# Fitting a nanobody to the tryptophan site of Hfq

Let us begin with a tryptophan, the only one in our target sequence, the RNA-binding protein Hfq from Cyanobacteriota. It sat on a strand between a phenylalanine and a glutamine, and the loops of a nanobody gathered around it.

Here is the target: MSEFETGLPSIRLIQSYIKDKEQVEIKLMTGDLLAGRIFWQDNSCICLVDPSEKQILISRSAIAYLKPNG

And here is the starting nanobody: QVQLQESGGGLVQAGGSLRLSCAASERLDIDNTVGWFRQGPGKEREFAAAITGFIGYTYYADSVKGRFTISRDNDKNTVYLQMNSLKPDDTAVYYCAASDWLDYLLLGRQDYYDYWGQGTQVTVSS

Predicted complex (target, then binder):
Amino acid sequence: MSEFETGLPSIRLIQSYIKDKEQVEIKLMTGDLLAGRIFWQDNSCICLVDPSEKQILISRSAIAYLKPNG
Amino acid sequence: QVQLQESGGGLVQAGGSLRLSCAASERLDIDNTVGWFRQGPGKEREFAAAITGFIGYTYYADSVKGRFTISRDNDKNTVYLQMNSLKPDDTAVYYCAASDWLDYLLLGRQDYYDYWGQGTQVTVSS
């Protein structure tokens, strides 16, 4: 993802969630629903930390939706 | 609130080496990224290097890649910038900066870093 694409509204929204330690829900294209906070992101992936403190690496293309849980 | 203090600056001949230190007032954890920025005479402040807390990922500006090495000592709560093969163009005030959240898309951007040191002067003579 180029520097230009990192300015996208979706990327900036996720940045705010990471910075603010926001609790989120992530619905996967598989139908799975995950909850936790976003630990970090890069150009292909988002790392979620669930309530059990497990790190879950999620491909951006696998996400159906992501929303705050609170 | 994290306070940062740089040290290790000074005068060195071209081709020489210096090691800068950045000491943090609070424990650096896996969410913390530390970067080094520099501002040469008459120039804008520019990114030099960064290291993340998680896995210790390092990122370098092209102008310093291969010559500078950033490292982190969690026991001493200190980040180091080893500068080798120094050139006159490396003359600058070097600033340590830190962020308390992790985003690999932002490592080279000044506005990602919320905490800044006062800077240490590095002067490279020919």

All the structures were modeled, so take every effect on binding as a prediction, not a measurement. Numbering runs sequentially along each chain and follows no antibody scheme.

At the start, the binder's F54 in CDR2 and L102 in CDR3 rested against target F39 and W40. Binder residues 103 to 105 continued along target Q41 to N43, while the binder's W101 and L106 met the helix carrying target Q15. From CDR1, I30 touched target F39 and D31 formed a salt bridge with target K21. Each trial mutated the best design so far, which we will call the template.

## Trial 1

F54H + Y104H + L105A + D114E was computed to be strongly unfavorable. No reliable pose emerged, so we have only the old contacts to reason from. Binder F54 and Y104 had both leaned on target W40, and L105 had covered target T6 and Q41 to N43. Polar histidines and a short alanine plausibly supplied too little nonpolar surface.

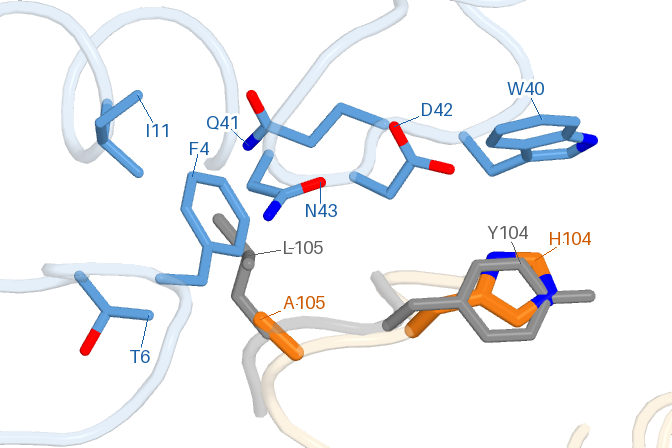
Binder L105A + Y104H near target W40 to N43, with old side chains gray, new ones orange and target residues blue. In every panel, a dashed line is a polar contact in that particular model; the text counts only contacts that most of the models share.

## Trial 2

In CDR1, I30L + D31Q was expected to reduce affinity. The leucine only grazed target F39. The glutamine reached that ring, but replaced the salt bridge to target K21 with a hydrogen bond. Binder D100 also lost its backbone hydrogen bond to that lysine. A looser hold there may have outweighed a new contact between binder L105 and target I11.

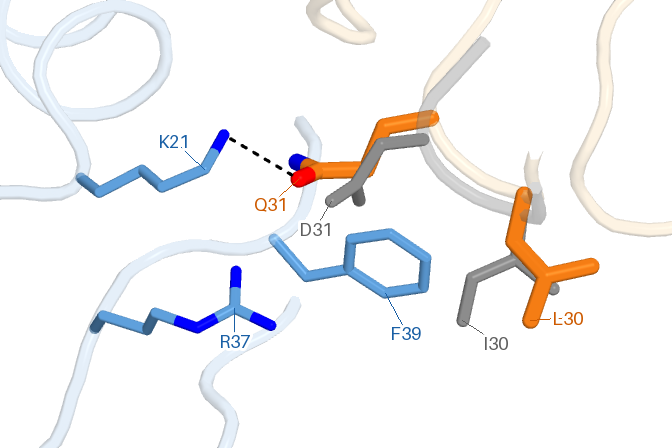
Binder D31Q + I30L beside target K21, R37 and F39.

## Trial 3

A large reduction in affinity was expected from D100S + L102F + Y104N + L105D. The nanobody could not be placed with confidence. Binder Y104 and L105 had together covered target W40 through N43, and smaller polar side chains probably gave up much of that packing, although any of the four mutations could have contributed.

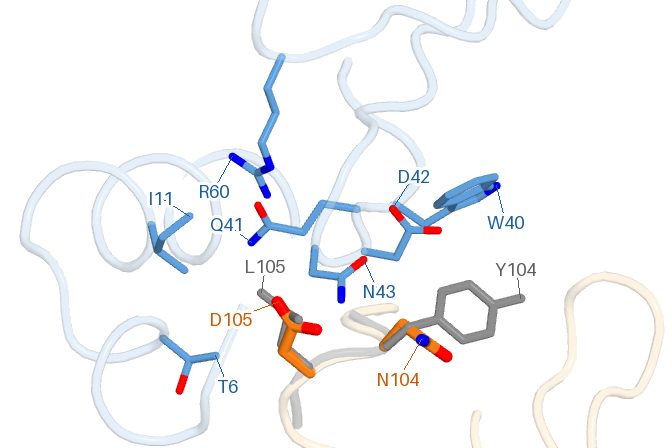
Binder L105D + Y104N laid onto the template's pose, near target T6 and W40 to N43.

## Trial 4

I30M + D100G + L105F + L106V was computed to be very unfavorable. The methionine still met target F39, and the glycine kept the backbone bond to target K21. The phenylalanine added target M1 and I11 to its neighbors. The shorter valine nearly let go of target Q15, though binder D103 gained a hydrogen bond there. These contacts did not explain so large a setback.

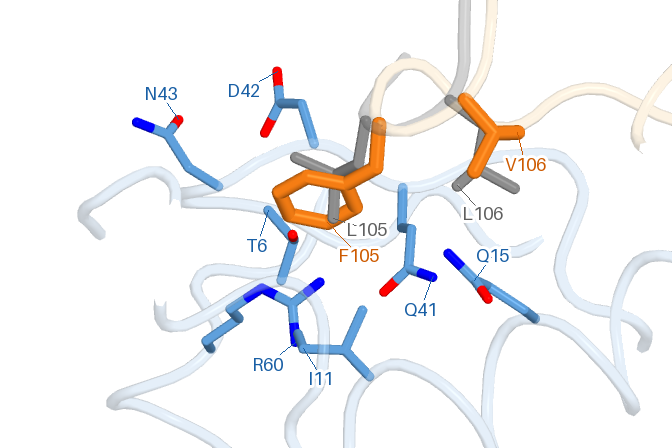
Binder L105F + L106V among target T6, I11, Q15 and Q41 to N43.

## Trial 5

With F54I + D103G + L105Q + L106Y, affinity was expected to fall sharply. The modeling gave no dependable arrangement. Glycine removed the side chain with which binder D103 had engaged target Q41, and may have loosened CDR3. Isoleucine, meanwhile, offered no ring to target F39 and W40.

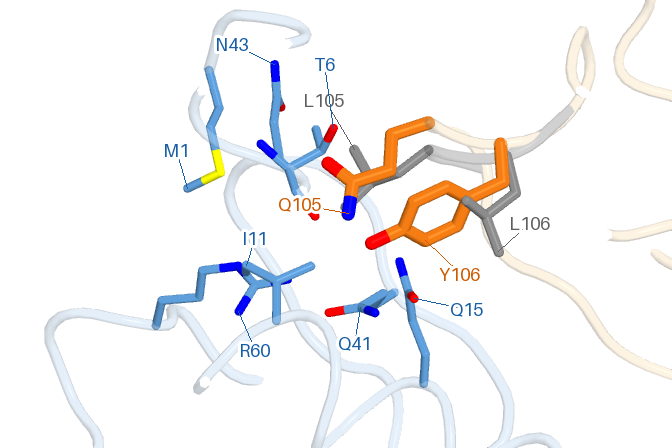
Binder L105Q + L106Y overlaid on the template's pose, near target T6, I11, Q15 and Q41.

## Trial 6

Two tyrosines, D31Y + L105Y, were computed to be highly unfavorable. The binding geometry became uncertain. The first mutation removed the charge that had paired with target K21, and the second put a bulky ring where leucine had fitted against target T6 and Q41 to N43. Either could have been costly.

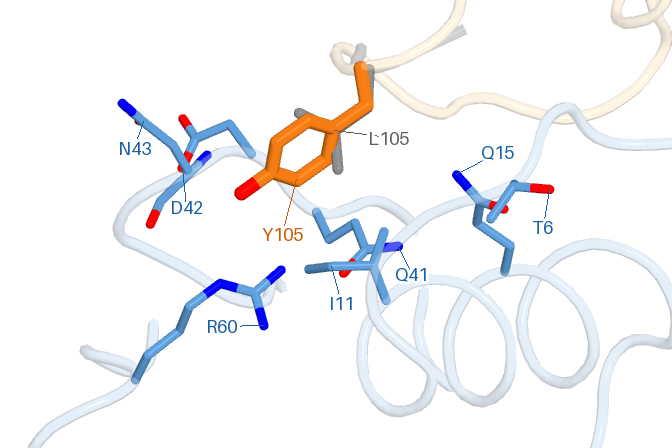
Binder L105Y with target T6, I11 and Q41 to N43.

## Trial 7

D31S + F54L + L105K + L106F was expected to reduce affinity greatly. Again, no trustworthy pose was found. Serine could not preserve the salt bridge to target K21, and lysine brought a charge to a position where leucine had been packed. Shedding water from a charged group is expensive, which may have added to the loss.

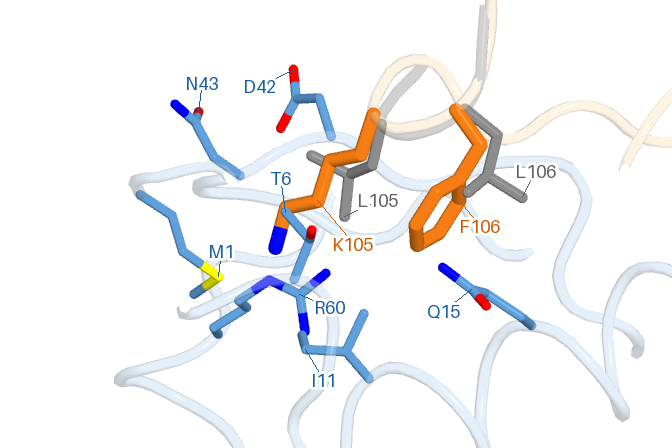
Binder L105K + L106F placed on the template's pose, near target T6, Q15, D42 and N43.

## Trial 8

The pair L102F + D103G was computed to be unfavorable. The phenylalanine kept target W40 but lost F39, and the glycine gave up the hydrogen bond and packing with target Q41. Notice how the disturbance spread: binder D31 lost its salt bridge to target K21, binder F54 left target Q55, and binder Y104 left target W40. This stretch of CDR3 seemed to help position the rest of the interface.

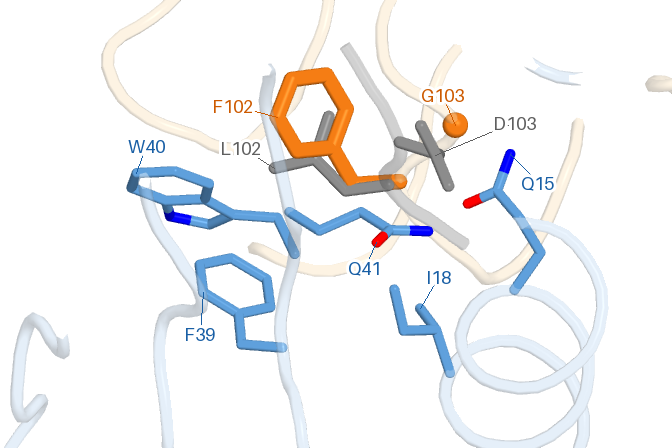
Binder L102F + D103G facing target F39, W40 and Q41.

## Trial 9

For I30S + D31N + L102S + Y104F, the computed effect was strongly unfavorable. The new contacts could not be read reliably. Binder I30 and L102 had both covered target F39, a job for which small polar serines were probably ill suited, and asparagine removed the charge facing target K21.

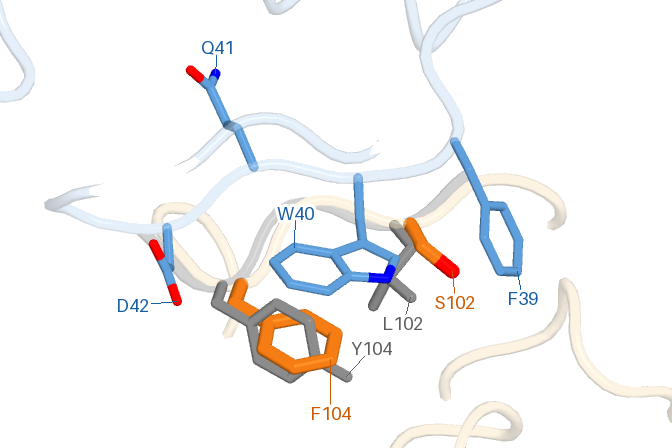
Binder Y104F + L102S along target F39 to D42.

## Trial 10

L102D alone was expected to reduce affinity severely. This single mutation left the nanobody without a credible pose. Leucine had lain against target F39 and W40, and aspartate, though similarly branched, is charged and prefers water. The likely lesson was that those two rings needed a nonpolar partner here.

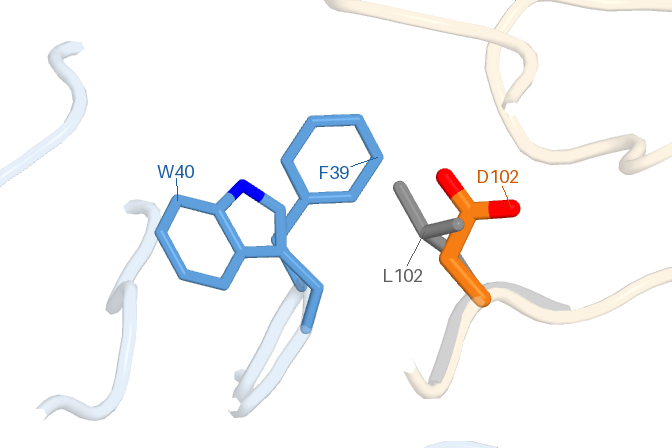
Binder L102D beside target F39 and W40.

## Trial 11

Y104F by itself was computed to be favorable, and this design became the template. The ring still lay against target W40 and D42, and the backbones of binder residue 104 and target Q41 stayed hydrogen bonded. Packing against that glutamine dropped away, as did binder F54's contact with target Q55. The hydroxyl was apparently dispensable, though the contacts did not explain the gain. Recall that trial 9 included this same mutation, so a losing combination had concealed a useful change.

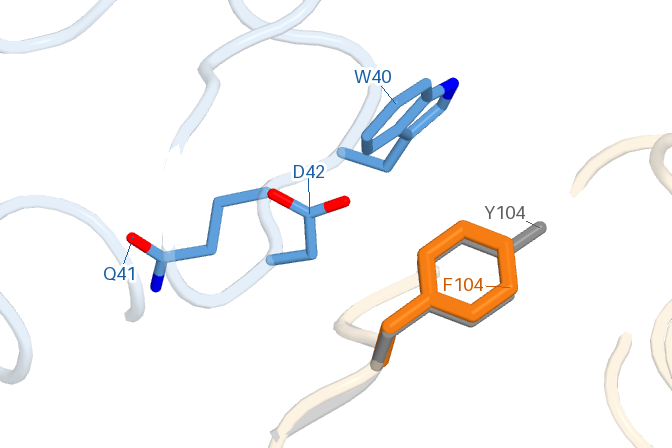
Binder Y104F against target W40, Q41 and D42.

## Trial 12

On the new template, F54L + D114Y was computed to be markedly unfavorable. Binder F54 had spanned target F39 and W40, whereas leucine reached only the tryptophan. At binder position 114, aspartate had brushed target K19, and tyrosine found no lasting partner. Both the lost ring and the lost charge were plausible causes.

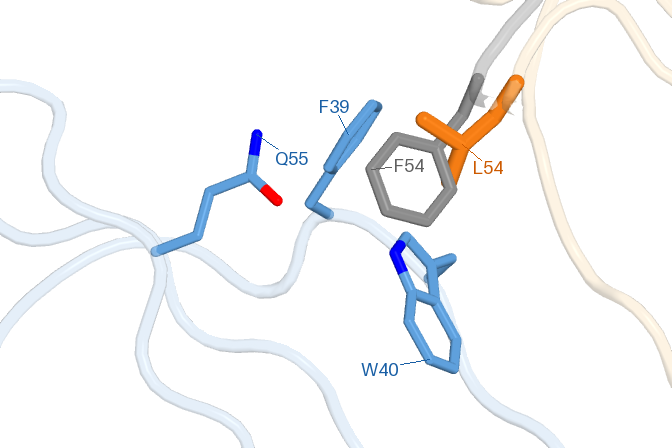
Binder F54L with target F39, W40 and Q55.

## Trial 13

A steep drop in affinity was expected for D103S + F104M + L105D + R109M. Both hydrogen bonds to target Q41 disappeared, and binder M104 made no stable contact. The new aspartate lay against target F4 and T6, away from Q41 to N43, and binder L106 left target Q15. Binder position 109 stayed out of contact. CDR3 appeared to have peeled off the strand.

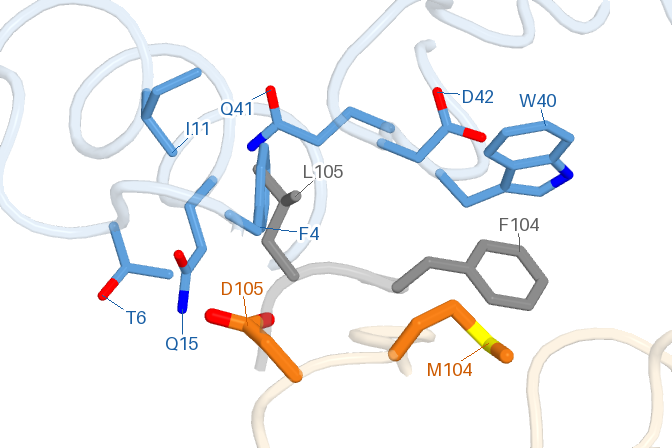
Binder L105D + F104M near target F4, T6 and W40 to D42.

## Trial 14

G56S + L105N was expected to enhance affinity, and both mutations entered the template. The asparagine nestled against target F4, T6 and D42 and hydrogen bonded to the backbone of target D42 and N43, something a leucine side chain cannot do. Binder L106 also gained target T6. Those bonds offered an attractive explanation, but binder S56, despite having no steady contact, might have helped by shaping CDR2.

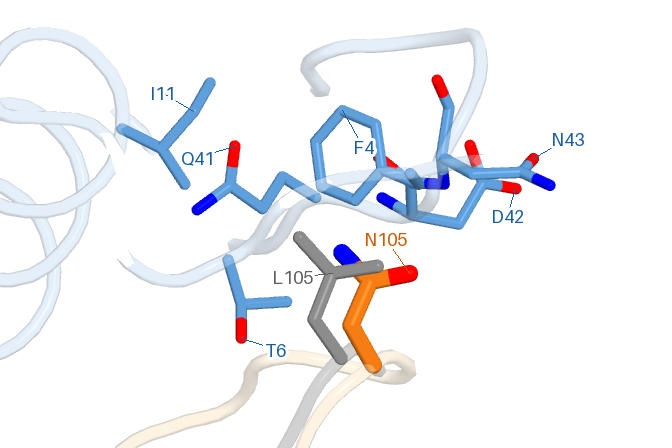
Binder L105N among target F4, T6, D42 and N43.

## Trial 15

D100E + L102R + D103E + N105K was computed to be deeply unfavorable. No convincing complex formed in the model. Arginine put a charge where leucine had met target W40, echoing trial 10 with the opposite sign. The longer side chains at binder positions 103 and 105 may also have upset the hydrogen bonds to target Q41 through N43.

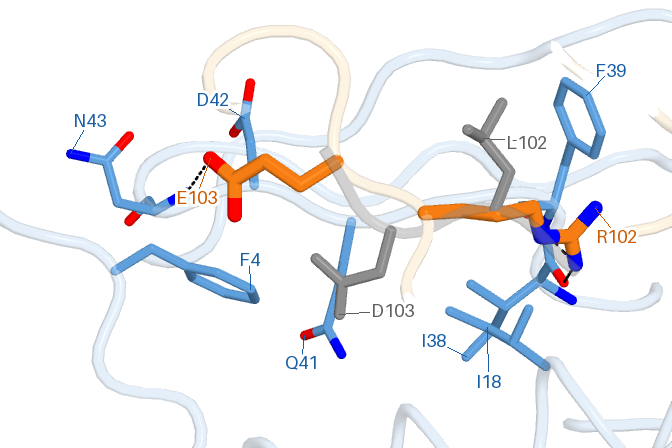
Binder L102R + D103E near target I18, F39 and Q41.

## Trial 16

Q110E was computed to be roughly neutral, so the template stayed as it was. Neither glutamine nor glutamate at this CDR3 position held on to Hfq, which probably explained why the added charge mattered so little.

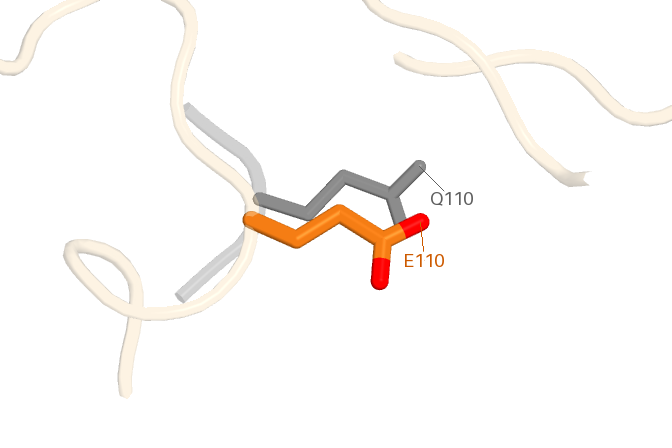
Binder Q110E, with no target residue close enough to draw.

## Trial 17

Affinity was expected to be essentially unchanged by D29S, which was not carried forward. This CDR1 position had no persistent partner before or after. Compare binder D31, just two residues along, whose identical side chain had a target lysine to pair with.

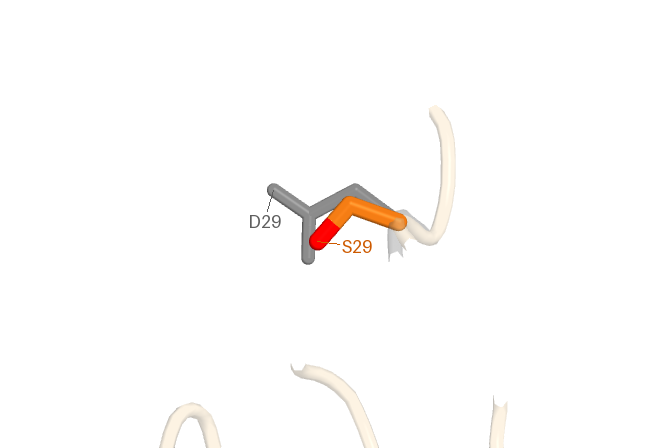
Binder D29S, with no target residue within drawing range.

## Trial 18

G53F + N105L + L106I + R109E was computed to be favorable, and all four mutations went into the template. The restored leucine gave up asparagine's hydrogen bonds but lay against target F4, T6 and Q41 to N43. Binder I106 only skimmed target Q15, and binder F53 and E109 made no steady contact.

Elsewhere, binder D31 gained a salt bridge to target R37, binder D103 a hydrogen bond to target Q15, and binder F104 packing against target Q41. The loops may have settled better as a whole, and no single mutation could take the credit.

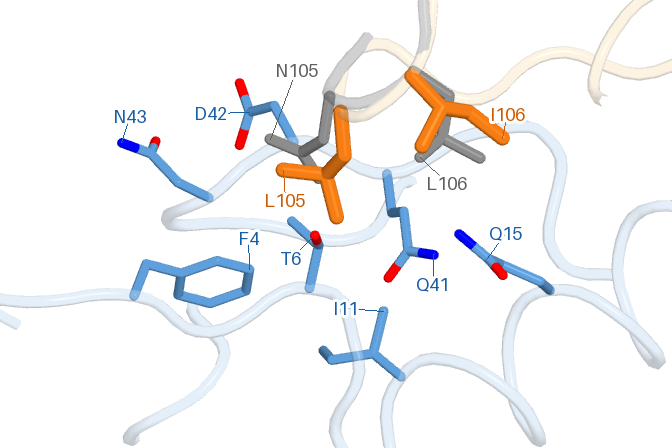
Binder N105L + L106I among target F4, T6, Q15 and Q41 to N43.

## Trial 19

I30R + D31S + F53L + F104Y was expected to reduce affinity. Arginine still touched target F39, tyrosine kept the phenylalanine's contacts, and binder position 53 remained unengaged. Serine, however, lost the salt bridges to target K21 and R37, and binder D100 lost its backbone bond to that lysine. Although binder F54 regained target Q55, the missing bridges probably hurt, and trial 11 suggested that the returning hydroxyl did too.

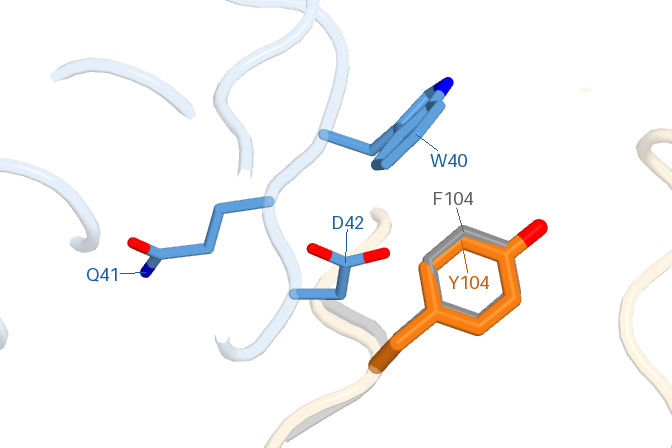
Binder F104Y beside target W40, Q41 and D42.

## What this target wants from a binder

The best design came from trial 18. It carried G53F + G56S + Y104F + L106I + R109E, had a confidently modeled interface, and was computed to be far more favorable than the start.

Here is its sequence: QVQLQESGGGLVQAGGSLRLSCAASERLDIDNTVGWFRQGPGKEREFAAAITFFISYTYYADSVKGRFTISRDNDKNTVYLQMNSLKPDDTAVYYCAASDWLDFLILGEQDYYDYWGQGTQVTVSS

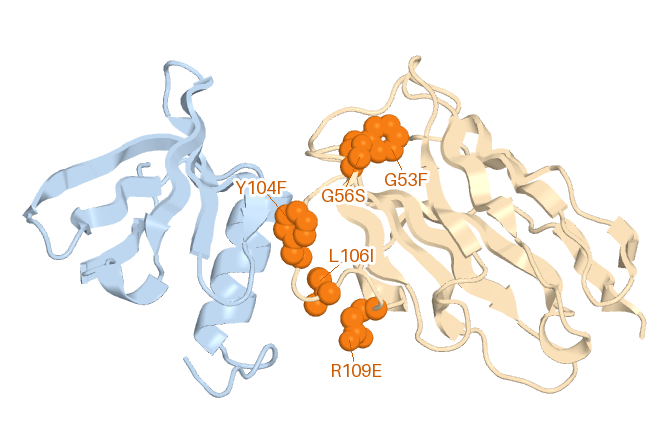
The whole final complex, with the target pale blue, the binder pale orange and side chains that differ from the start as orange spheres.

So what should we take away? The predictions favored nonpolar cover for target F39 and W40, supplied by binder I30, F54, L102 and F104. The cleanest evidence came from single mutations: leucine over aspartate at 102, and phenylalanine over tyrosine at 104, where the backbone paired with target Q41. Beside these, binder position 105 appeared in improved designs as leucine or the similarly sized asparagine. Binder W101 lay across target Q15, I18 and K19, but was never varied.

Around that core, the predictions favored aspartates. Binder D31 paired with target K21 and R37, binder D114 with target K19, and binder D103 hydrogen bonded to target Q15 and Q41. Binder D100 added a backbone bond to target K21.

They argued against a charge at binder position 102, losing the phenylalanine at 54, removing the aspartate at 31 or 103, and charged or aromatic side chains at 105. Most of those warnings came from combined mutations, so hold them more loosely than the two single-residue lessons.